The target was Prp, a ribosomal-processing cysteine protease from Aminiphilus. Its site combined a helical face, neighboring strands and several acidic loops, and the binder was a nanobody.

Target sequence: MTTVRVFRREGAIAAVIAEGHTGYAPSGQDIVCAGVSVLMQCLQVGLEDVIGLRNADVVCDEKNGMMSIRWHDGDHPCVAVLAESIVRSMYGIAAGYPEMVRIIEEDHHADFQPSAFRA

Starting nanobody: QVQLQESGGGLVQAGGSLRLSCTVSGRTSSIAALGWFRQAAGKGREFVAAMRILDGATYHTDSVKGRFTISKDSAKNTMYLQMNSLKPEDTAVYYCAHMSLSGAVKKEENYDNWGQGTQVTVSS

In silico complex, binder last:
């Protein structure tokens, strides 16, 4: 099971963490996990290389199959476009492969977060 | 190209209830969140409540928590604001709005398009 955690501050996307593809994944799930990994890499490249954001915090733990990307300017127009595109694409993967990928939303400022709702 | 139309405003006694509707049309698939703001006479526009579309998460300003509930009917492309236990200080023009890019929901500058507003008046 690959878990994608989306962190928000009052709704604004502020971080994405993908984990759970540590080489313990069952055979035949590699393509779905690869899709999640490519989206995370696109997010990193977009933030650091294309936009040129200097304060993005990227952590890769290849041994444990975890990648974490965090930034502080969620309202930057280019950041918002990129982050929205990546997160909506993650929801699309989870909708197509609900037994392999799940999305967990994290926003301490939300009054209600129904984990059962999917796009 | 998202259009919003509010309805359901009116005059109500304190302690009463109203339900506001926001009908959404146009490129509705582009919407990340829908929100309600209000503006009392002589005051700035303030955040009331919002709903994130992908997962249904909701946000409320402190003064309306427990009294106001935001919901939607996706089949009708309509968002609702159920307002219970109304107080005279809830008197305002209520606006619905949308954002296509997930920004902070309480910041009115993050919303792309706005309805015309509907008056809510709460008599004491």
């Amino acid at each position: 099971m690959t878990t994608v955690r989306v962190f928000r501050r009052e709704g604004a996307i502020a971080a994405v963490i993908a984990e759970g593809h540590t080489g313990y994944a069952p055979s035949g799930q590699d393509i779905v996990c690869a899709g999640v990994s490519v989206l995370m890499q696109c997010l990193q490249v977009g933030l650091e290389d294309v936009i040129g954001l200097r304060n993005a915090d990227v952590v890769c733990d290849e041994k444990n199959g975890m990648m974490s990307i965090r930034w502080h300017d969620g309202d930057h127009p280019c950041v918002a476009v990129l982050a929205e595109s990546i997160v909506r694409s993650m929801y699309g993967i989870a909708a197509g492969y609900p037994e392999m990928v799940r999305i967990i939303e994290e926003d301490h400022h939300a009054d209600f977060q129904p984990s059962a709702f999917r796009a | 190209q998202v259009q919003l139309q509010e309805s359901g405003g009116g005059l109500v006694q304190a302690g009463g209830s109203l339900r506001l509707s926001c009908t959404v049309s146009g490129r509705t698939s582009s919407i990340a969140a829908l929100g309600w703001f209000r503006q009392a006479a002589g005051k700035g526009r303030e955040f009331v409540a919002a709903m994130r579309i992908l997962d249904g998460a909701t946000y409320h300003t402190d003064s309306v928590k427990g009294r106001f509930t935001i919901s939607k009917d996706s089949a009708k492309n309509t968002m609702y604001l159920q307002m219970n236990s109304l107080k005279p200080e809830d008197t305002a023009v209520y606006y619905c709005a949308h954002m296509s890019l997930s920004g902070a929901v309480k910041k009115e500058e993050n919303y792309d398009n706005w309805g015309q507003g509907t008056q809510v008046t709460v008599s004491s």

All structures and binding effects described here were predicted by computation, and none was measured. Residues are numbered sequentially along each chain, not by an antibody scheme. Each variant was made from, and compared with, the best design so far, called the incumbent. Every change was to the nanobody.

## Variant 1: G56D

G56D, in CDR2, was predicted to be neutral and was not kept. Like the glycine, the aspartate only grazed target F112 and P114.

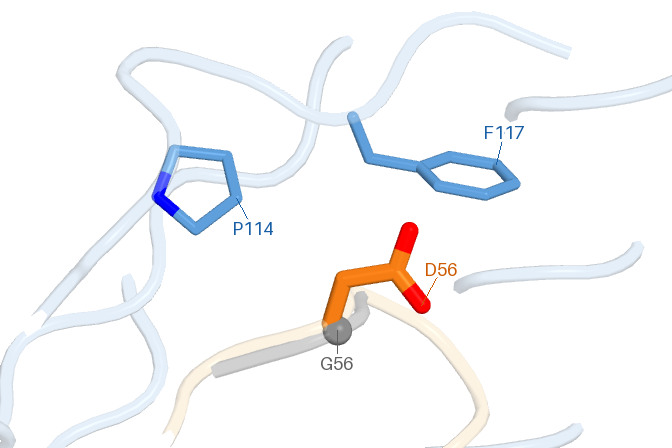
G56D near target P114 and F117, with the old side chain gray, the new one orange and target residues blue. Only one of the repeated predictions is pictured each time, with dashes for its possible hydrogen bonds; the text goes by what most predictions agree on, which may be fewer bonds.

## Variant 2: S102N

S102N, in CDR3, was predicted to diminish binding sharply. The serine had hydrogen-bonded to target R8 and E84 while resting against I13. The variant could not be placed reliably on the target, perhaps because asparagine was too large for this polar niche.

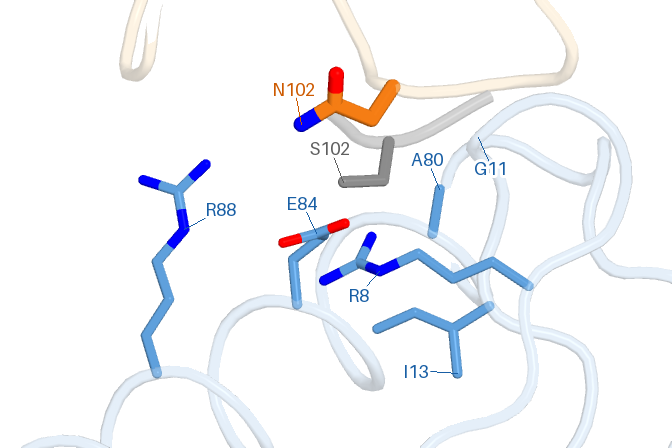
S102N among target R8, I13 and E84.

## Variant 3: R52Q

R52Q, in CDR2, was predicted to boost binding and became the incumbent. The arginine had formed salt bridges with target E105 and D107, but also pressed against the positively charged R8. Glutamine instead hydrogen-bonded to the backbone of target G11, and binder D55 gained a hydrogen bond to target Q113. Relief of charge repulsion may have helped outweigh the lost salt bridges.

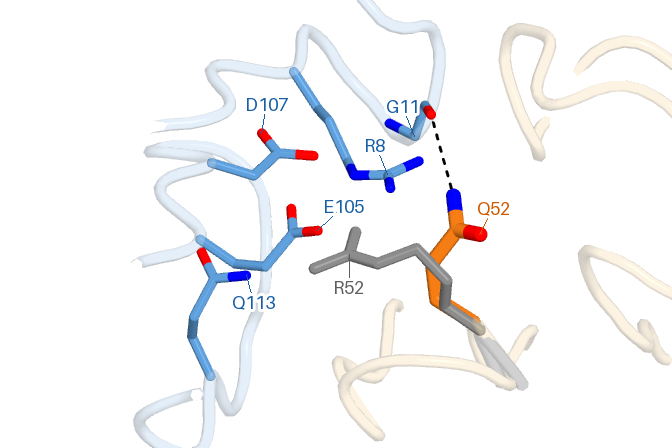
R52Q with target R8, G11, E105 and D107.

## Variant 4: V105A

The predicted effect of V105A, in CDR3, was strongly negative. The valine had paired its backbone with that of target E10, and the variant had no dependable pose. Alanine can make the same bond, so that contact alone did not explain the loss.

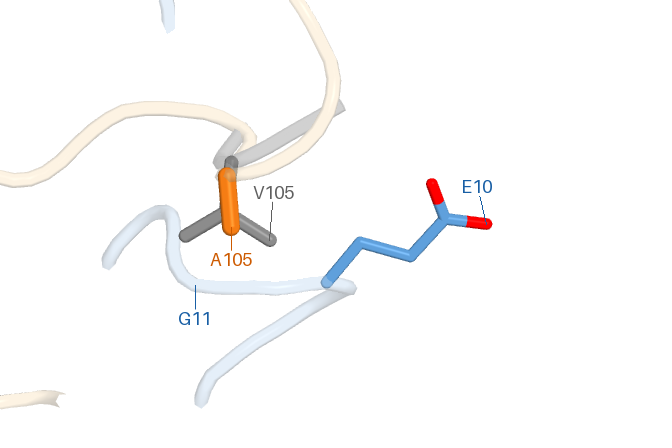
V105A beside target E10 and G11.

## Variant 5: S30D and S102A

Together, S30D in CDR1 and S102A in CDR3 were predicted to be highly deleterious, and the pose became uncertain. Binder S30 had bonded through its backbone to target R88. Alanine at 102 removed the hydroxyl that engaged target R8 and E84, a plausible cause, though neither change was isolated.

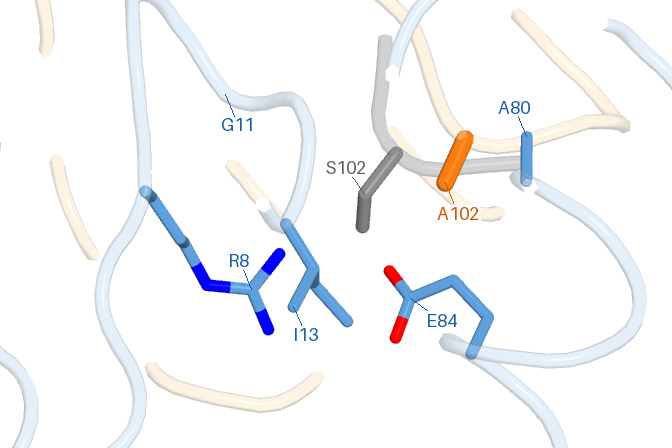
S102A with target R8, I13 and E84.

## Variant 6: G56V

G56V left predicted binding about the same and was set aside. Valine packed against target P114, which glycine had only brushed, but this extra contact apparently counted for little.

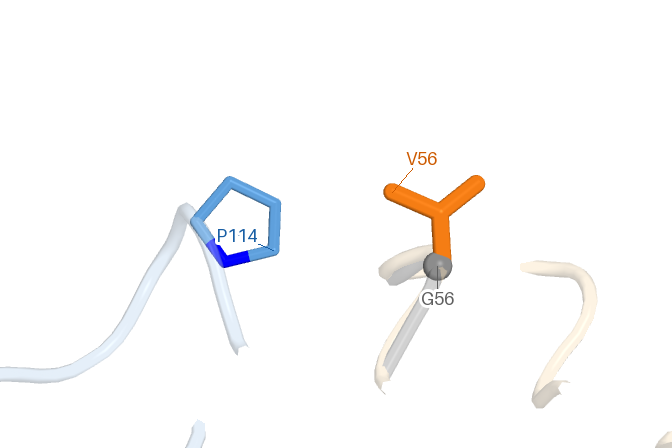
G56V next to target P114.

## Variant 7: A32R

With A32R in CDR1, the nanobody was predicted to bind far worse. Alanine had made only glancing contact with target E84 and R88, and no trustworthy pose emerged with arginine. A long, positive side chain may have been crowded here or repelled by R88.

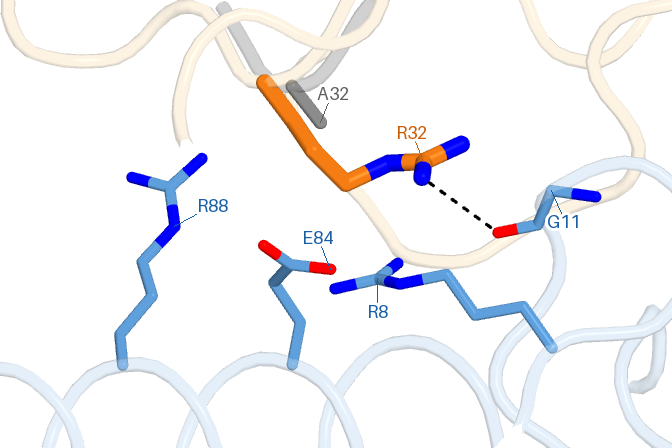
A32R near target R8, E84 and R88.

## Variant 8: Y59F and S100G

Combining Y59F in CDR2 with S100G in CDR3 had a large negative predicted effect. Phenylalanine preserved the ring's packing against target E10, D107, H109 and A110, but lost the hydrogen bonds to D107 and the G11 backbone. Binder T58 also lost its backbone bond to target F112. Glycine at 100 kept the backbone bond to target R88, which casts suspicion on the missing tyrosine hydroxyl, although added loop flexibility could have contributed.

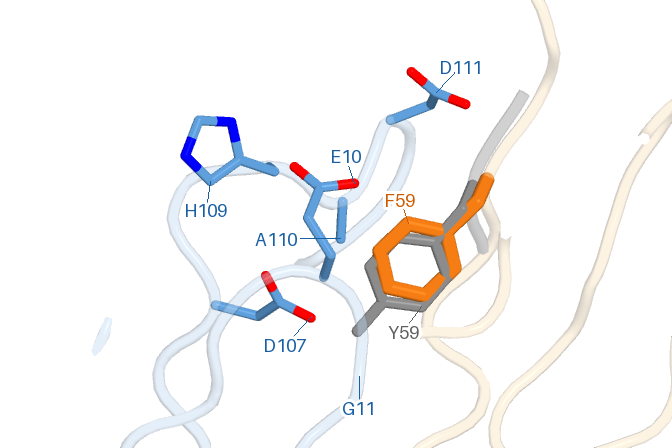
Y59F with target E10, G11, D107 and H109.

## Variant 9: Y59N

Y59N was predicted to be strongly deleterious, leaving the binding mode unresolved. Asparagine is polar, but probably lacked both the reach for tyrosine's hydrogen bonds and the broad face for its packing.

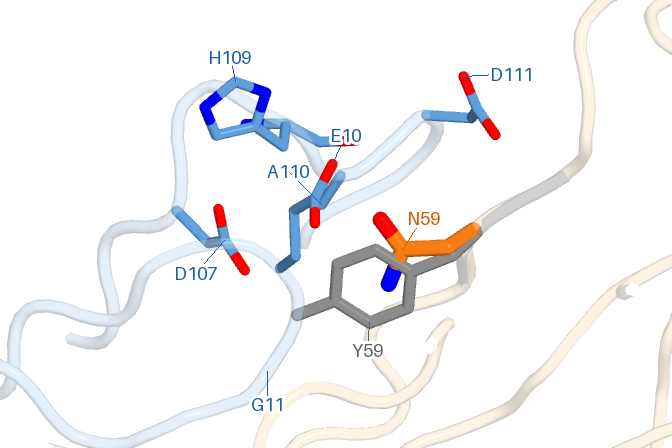
Y59N overlaid on the earlier pose, near target E10, D107 and H109.

## Variant 10: S29N

S29N, in CDR1, had a neutral predicted effect, so the incumbent stayed. A faint contact with target R88 became a hydrogen bond, but one made through the binder's backbone, with no role apparent for the new amide.

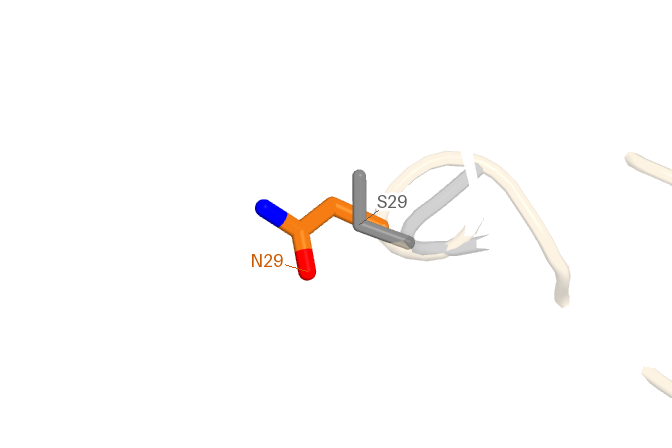
S29N, with no target residue close enough to draw.

## Variant 11: S100R

The S100R variant was predicted to bind about as well as the incumbent and was not adopted. Both residues bonded to target R88 through the backbone, which may be why a much larger side chain was tolerated.

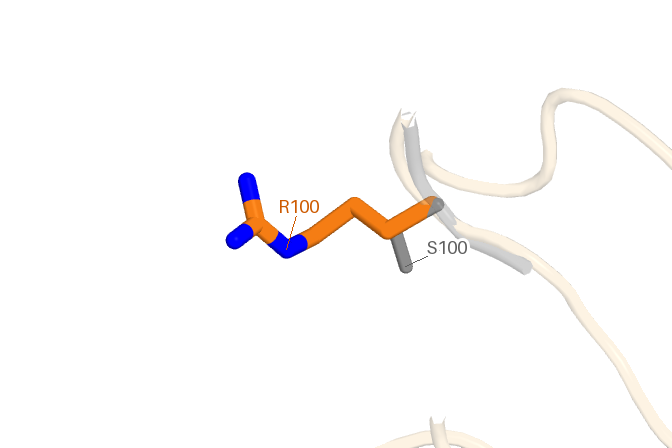
S100R, with no target residue within drawing range.

## Variant 12: S30D and Q52S

Pairing S30D with Q52S was predicted to diminish binding greatly. The original residues had hydrogen-bonded to target R88 and G11, respectively, and the new complex could not be modelled with confidence. Serine may have been too short to reach G11, but S30D had now appeared in two deleterious pairs and could also have been responsible.

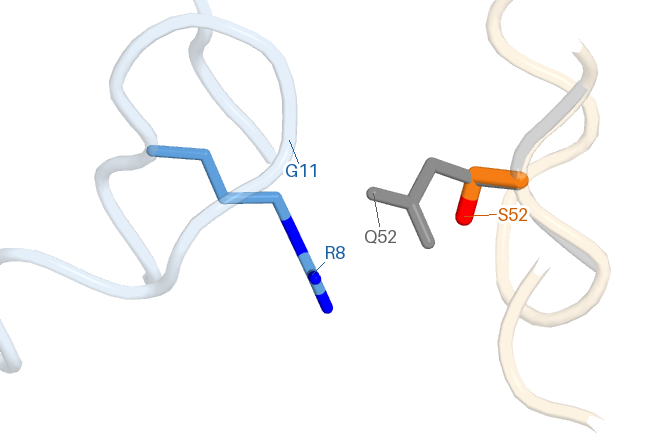
Q52S overlaid on the earlier pose, beside target R8 and G11.

## Variant 13: S102V

S102V was predicted to bind much worse and gave no reliable pose. Valine's branched, nonpolar side chain cannot reproduce serine's hydrogen bonds to target R8 and E84. Alongside the asparagine result, this suggested a need for both small size and a hydroxyl.

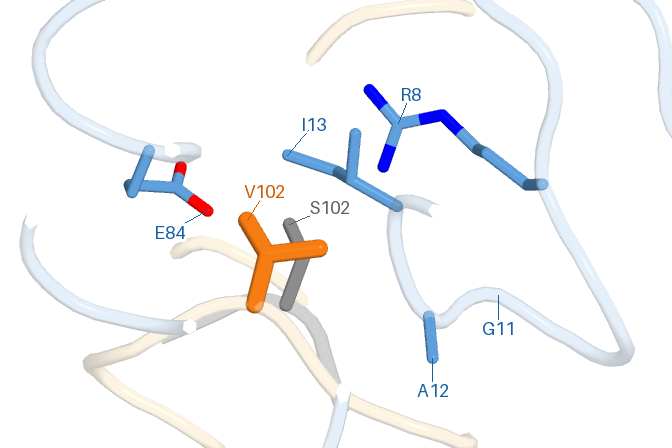
S102V overlaid on the earlier pose, among target R8, I13 and E84.

## Variant 14: I31G

I31G, in CDR1, was predicted to be deleterious. Neither residue did more than skim target R88, but the neighboring binder S30 lost its backbone bond to that arginine. Isoleucine may have held the loop in shape in a way that flexible glycine could not.

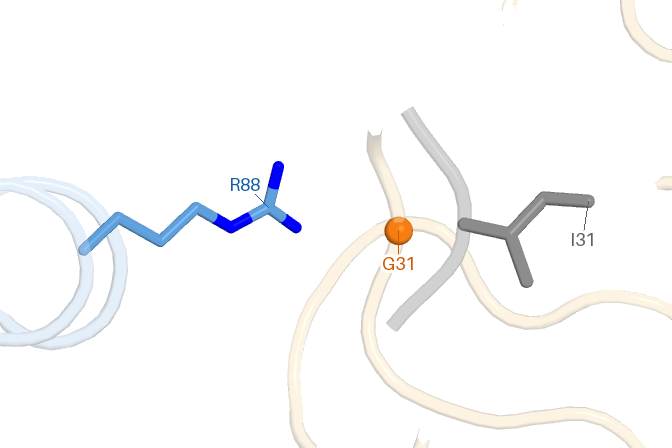
I31G near target R88.

## Variant 15: T58I

T58I, in CDR2, made no clear difference to predicted binding and was dropped. Isoleucine retained the backbone pairing with target D111 and F112 and added packing against F112. The main chain seemed to matter more here than the side chain.

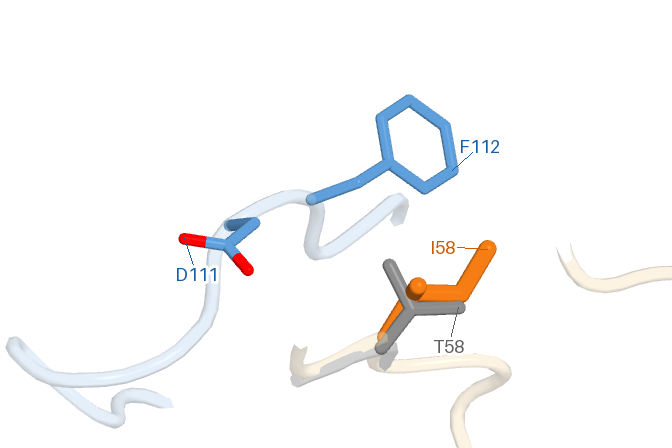
T58I alongside target D111 and F112.

## Variant 16: S29W and S100T

S29W with S100T was predicted to be neutral, and neither was carried forward. Tryptophan, like serine, scarcely reached target R88, while threonine at 100 maintained the backbone bond to it. Neither side chain appeared to add anything to the interface.

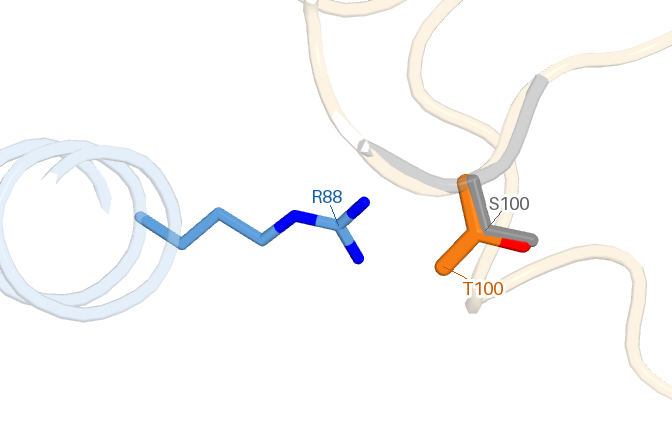
S100T near target R88.

## Variant 17: G103M

G103M, in CDR3, was predicted to be beneficial and became the incumbent. Glycine had only lightly contacted target E10, G11, A12 and D75, whereas methionine packed against D75 and A80. Binder S102 also gained a backbone-to-backbone bond with target I13. The flexible, nonpolar side chain probably filled unused space and helped seat the loop.

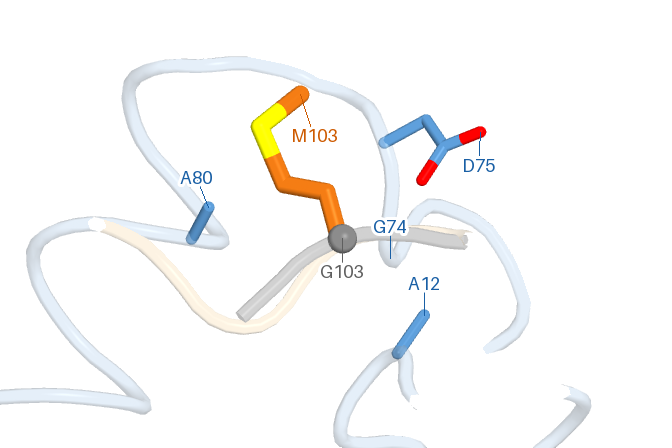
G103M with target A12, G74, D75 and A80.

## Variant 18: L54V and A104N

The predicted effect of L54V in CDR2 plus A104N in CDR3 was positive, and both were kept. Valine retained leucine's packing against target Y91 and also met E105. Asparagine preserved the backbone bond to target D75 and added a hydrogen bond to E10, a natural partner for an amide. Binder S29 lost a backbone bond to target R88. Either change, or both, could have supplied the gain.

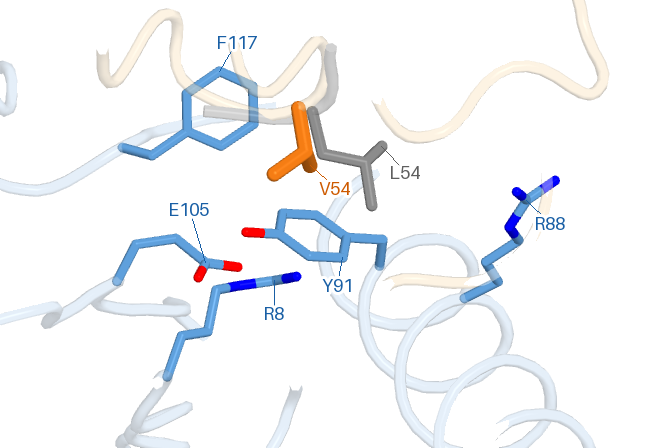
L54V near target R88, Y91 and E105.

## What the target wants

The best design carried R52Q, L54V, G103M and A104N, and was predicted to bind far better than the starting nanobody.

Final sequence: QVQLQESGGGLVQAGGSLRLSCTVSGRTSSIAALGWFRQAAGKGREFVAAMQIVDGATYHTDSVKGRFTISKDSAKNTMYLQMNSLKPEDTAVYYCAHMSLSMNVKKEENYDNWGQGTQVTVSS

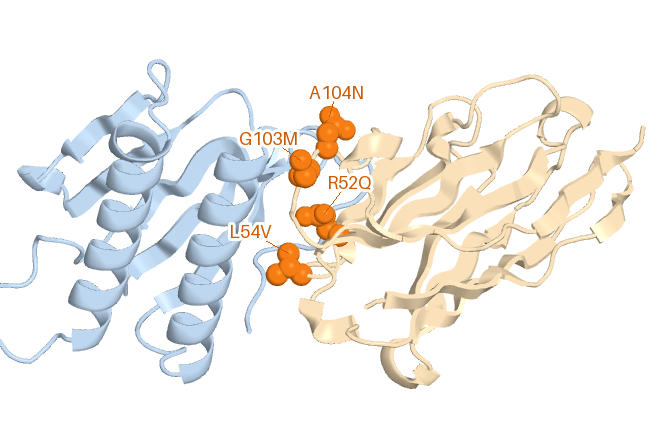
The final complex, with the target pale blue, the binder pale orange and changed side chains as orange spheres.

The predictions favored an interface carried by CDR2 and CDR3. In the binder's CDR3, that meant a small serine at 102 bridging target R8 and E84, flanked by L101 and M103 packing around target A80. Valine was preferred over alanine at binder position 105. In CDR2, the predictions favored tyrosine at 59, for packing and hydrogen bonding, and neutral glutamine at 52 beside target R8. Binder V54 and N104 were favored as a pair.

Around this core, binder K65, K106 and K107 formed modelled salt bridges with target D111, E10 and D75, respectively, though these lysines were never varied. Binder positions 29, 56, 58 and 100 accepted some substitutions without predicted gain.

The predictions argued against arginine at binder positions 32 and 52, glycine at 31, and replacing Y59 or S102. Aspartate at 30 remained suspect, but was never tested alone.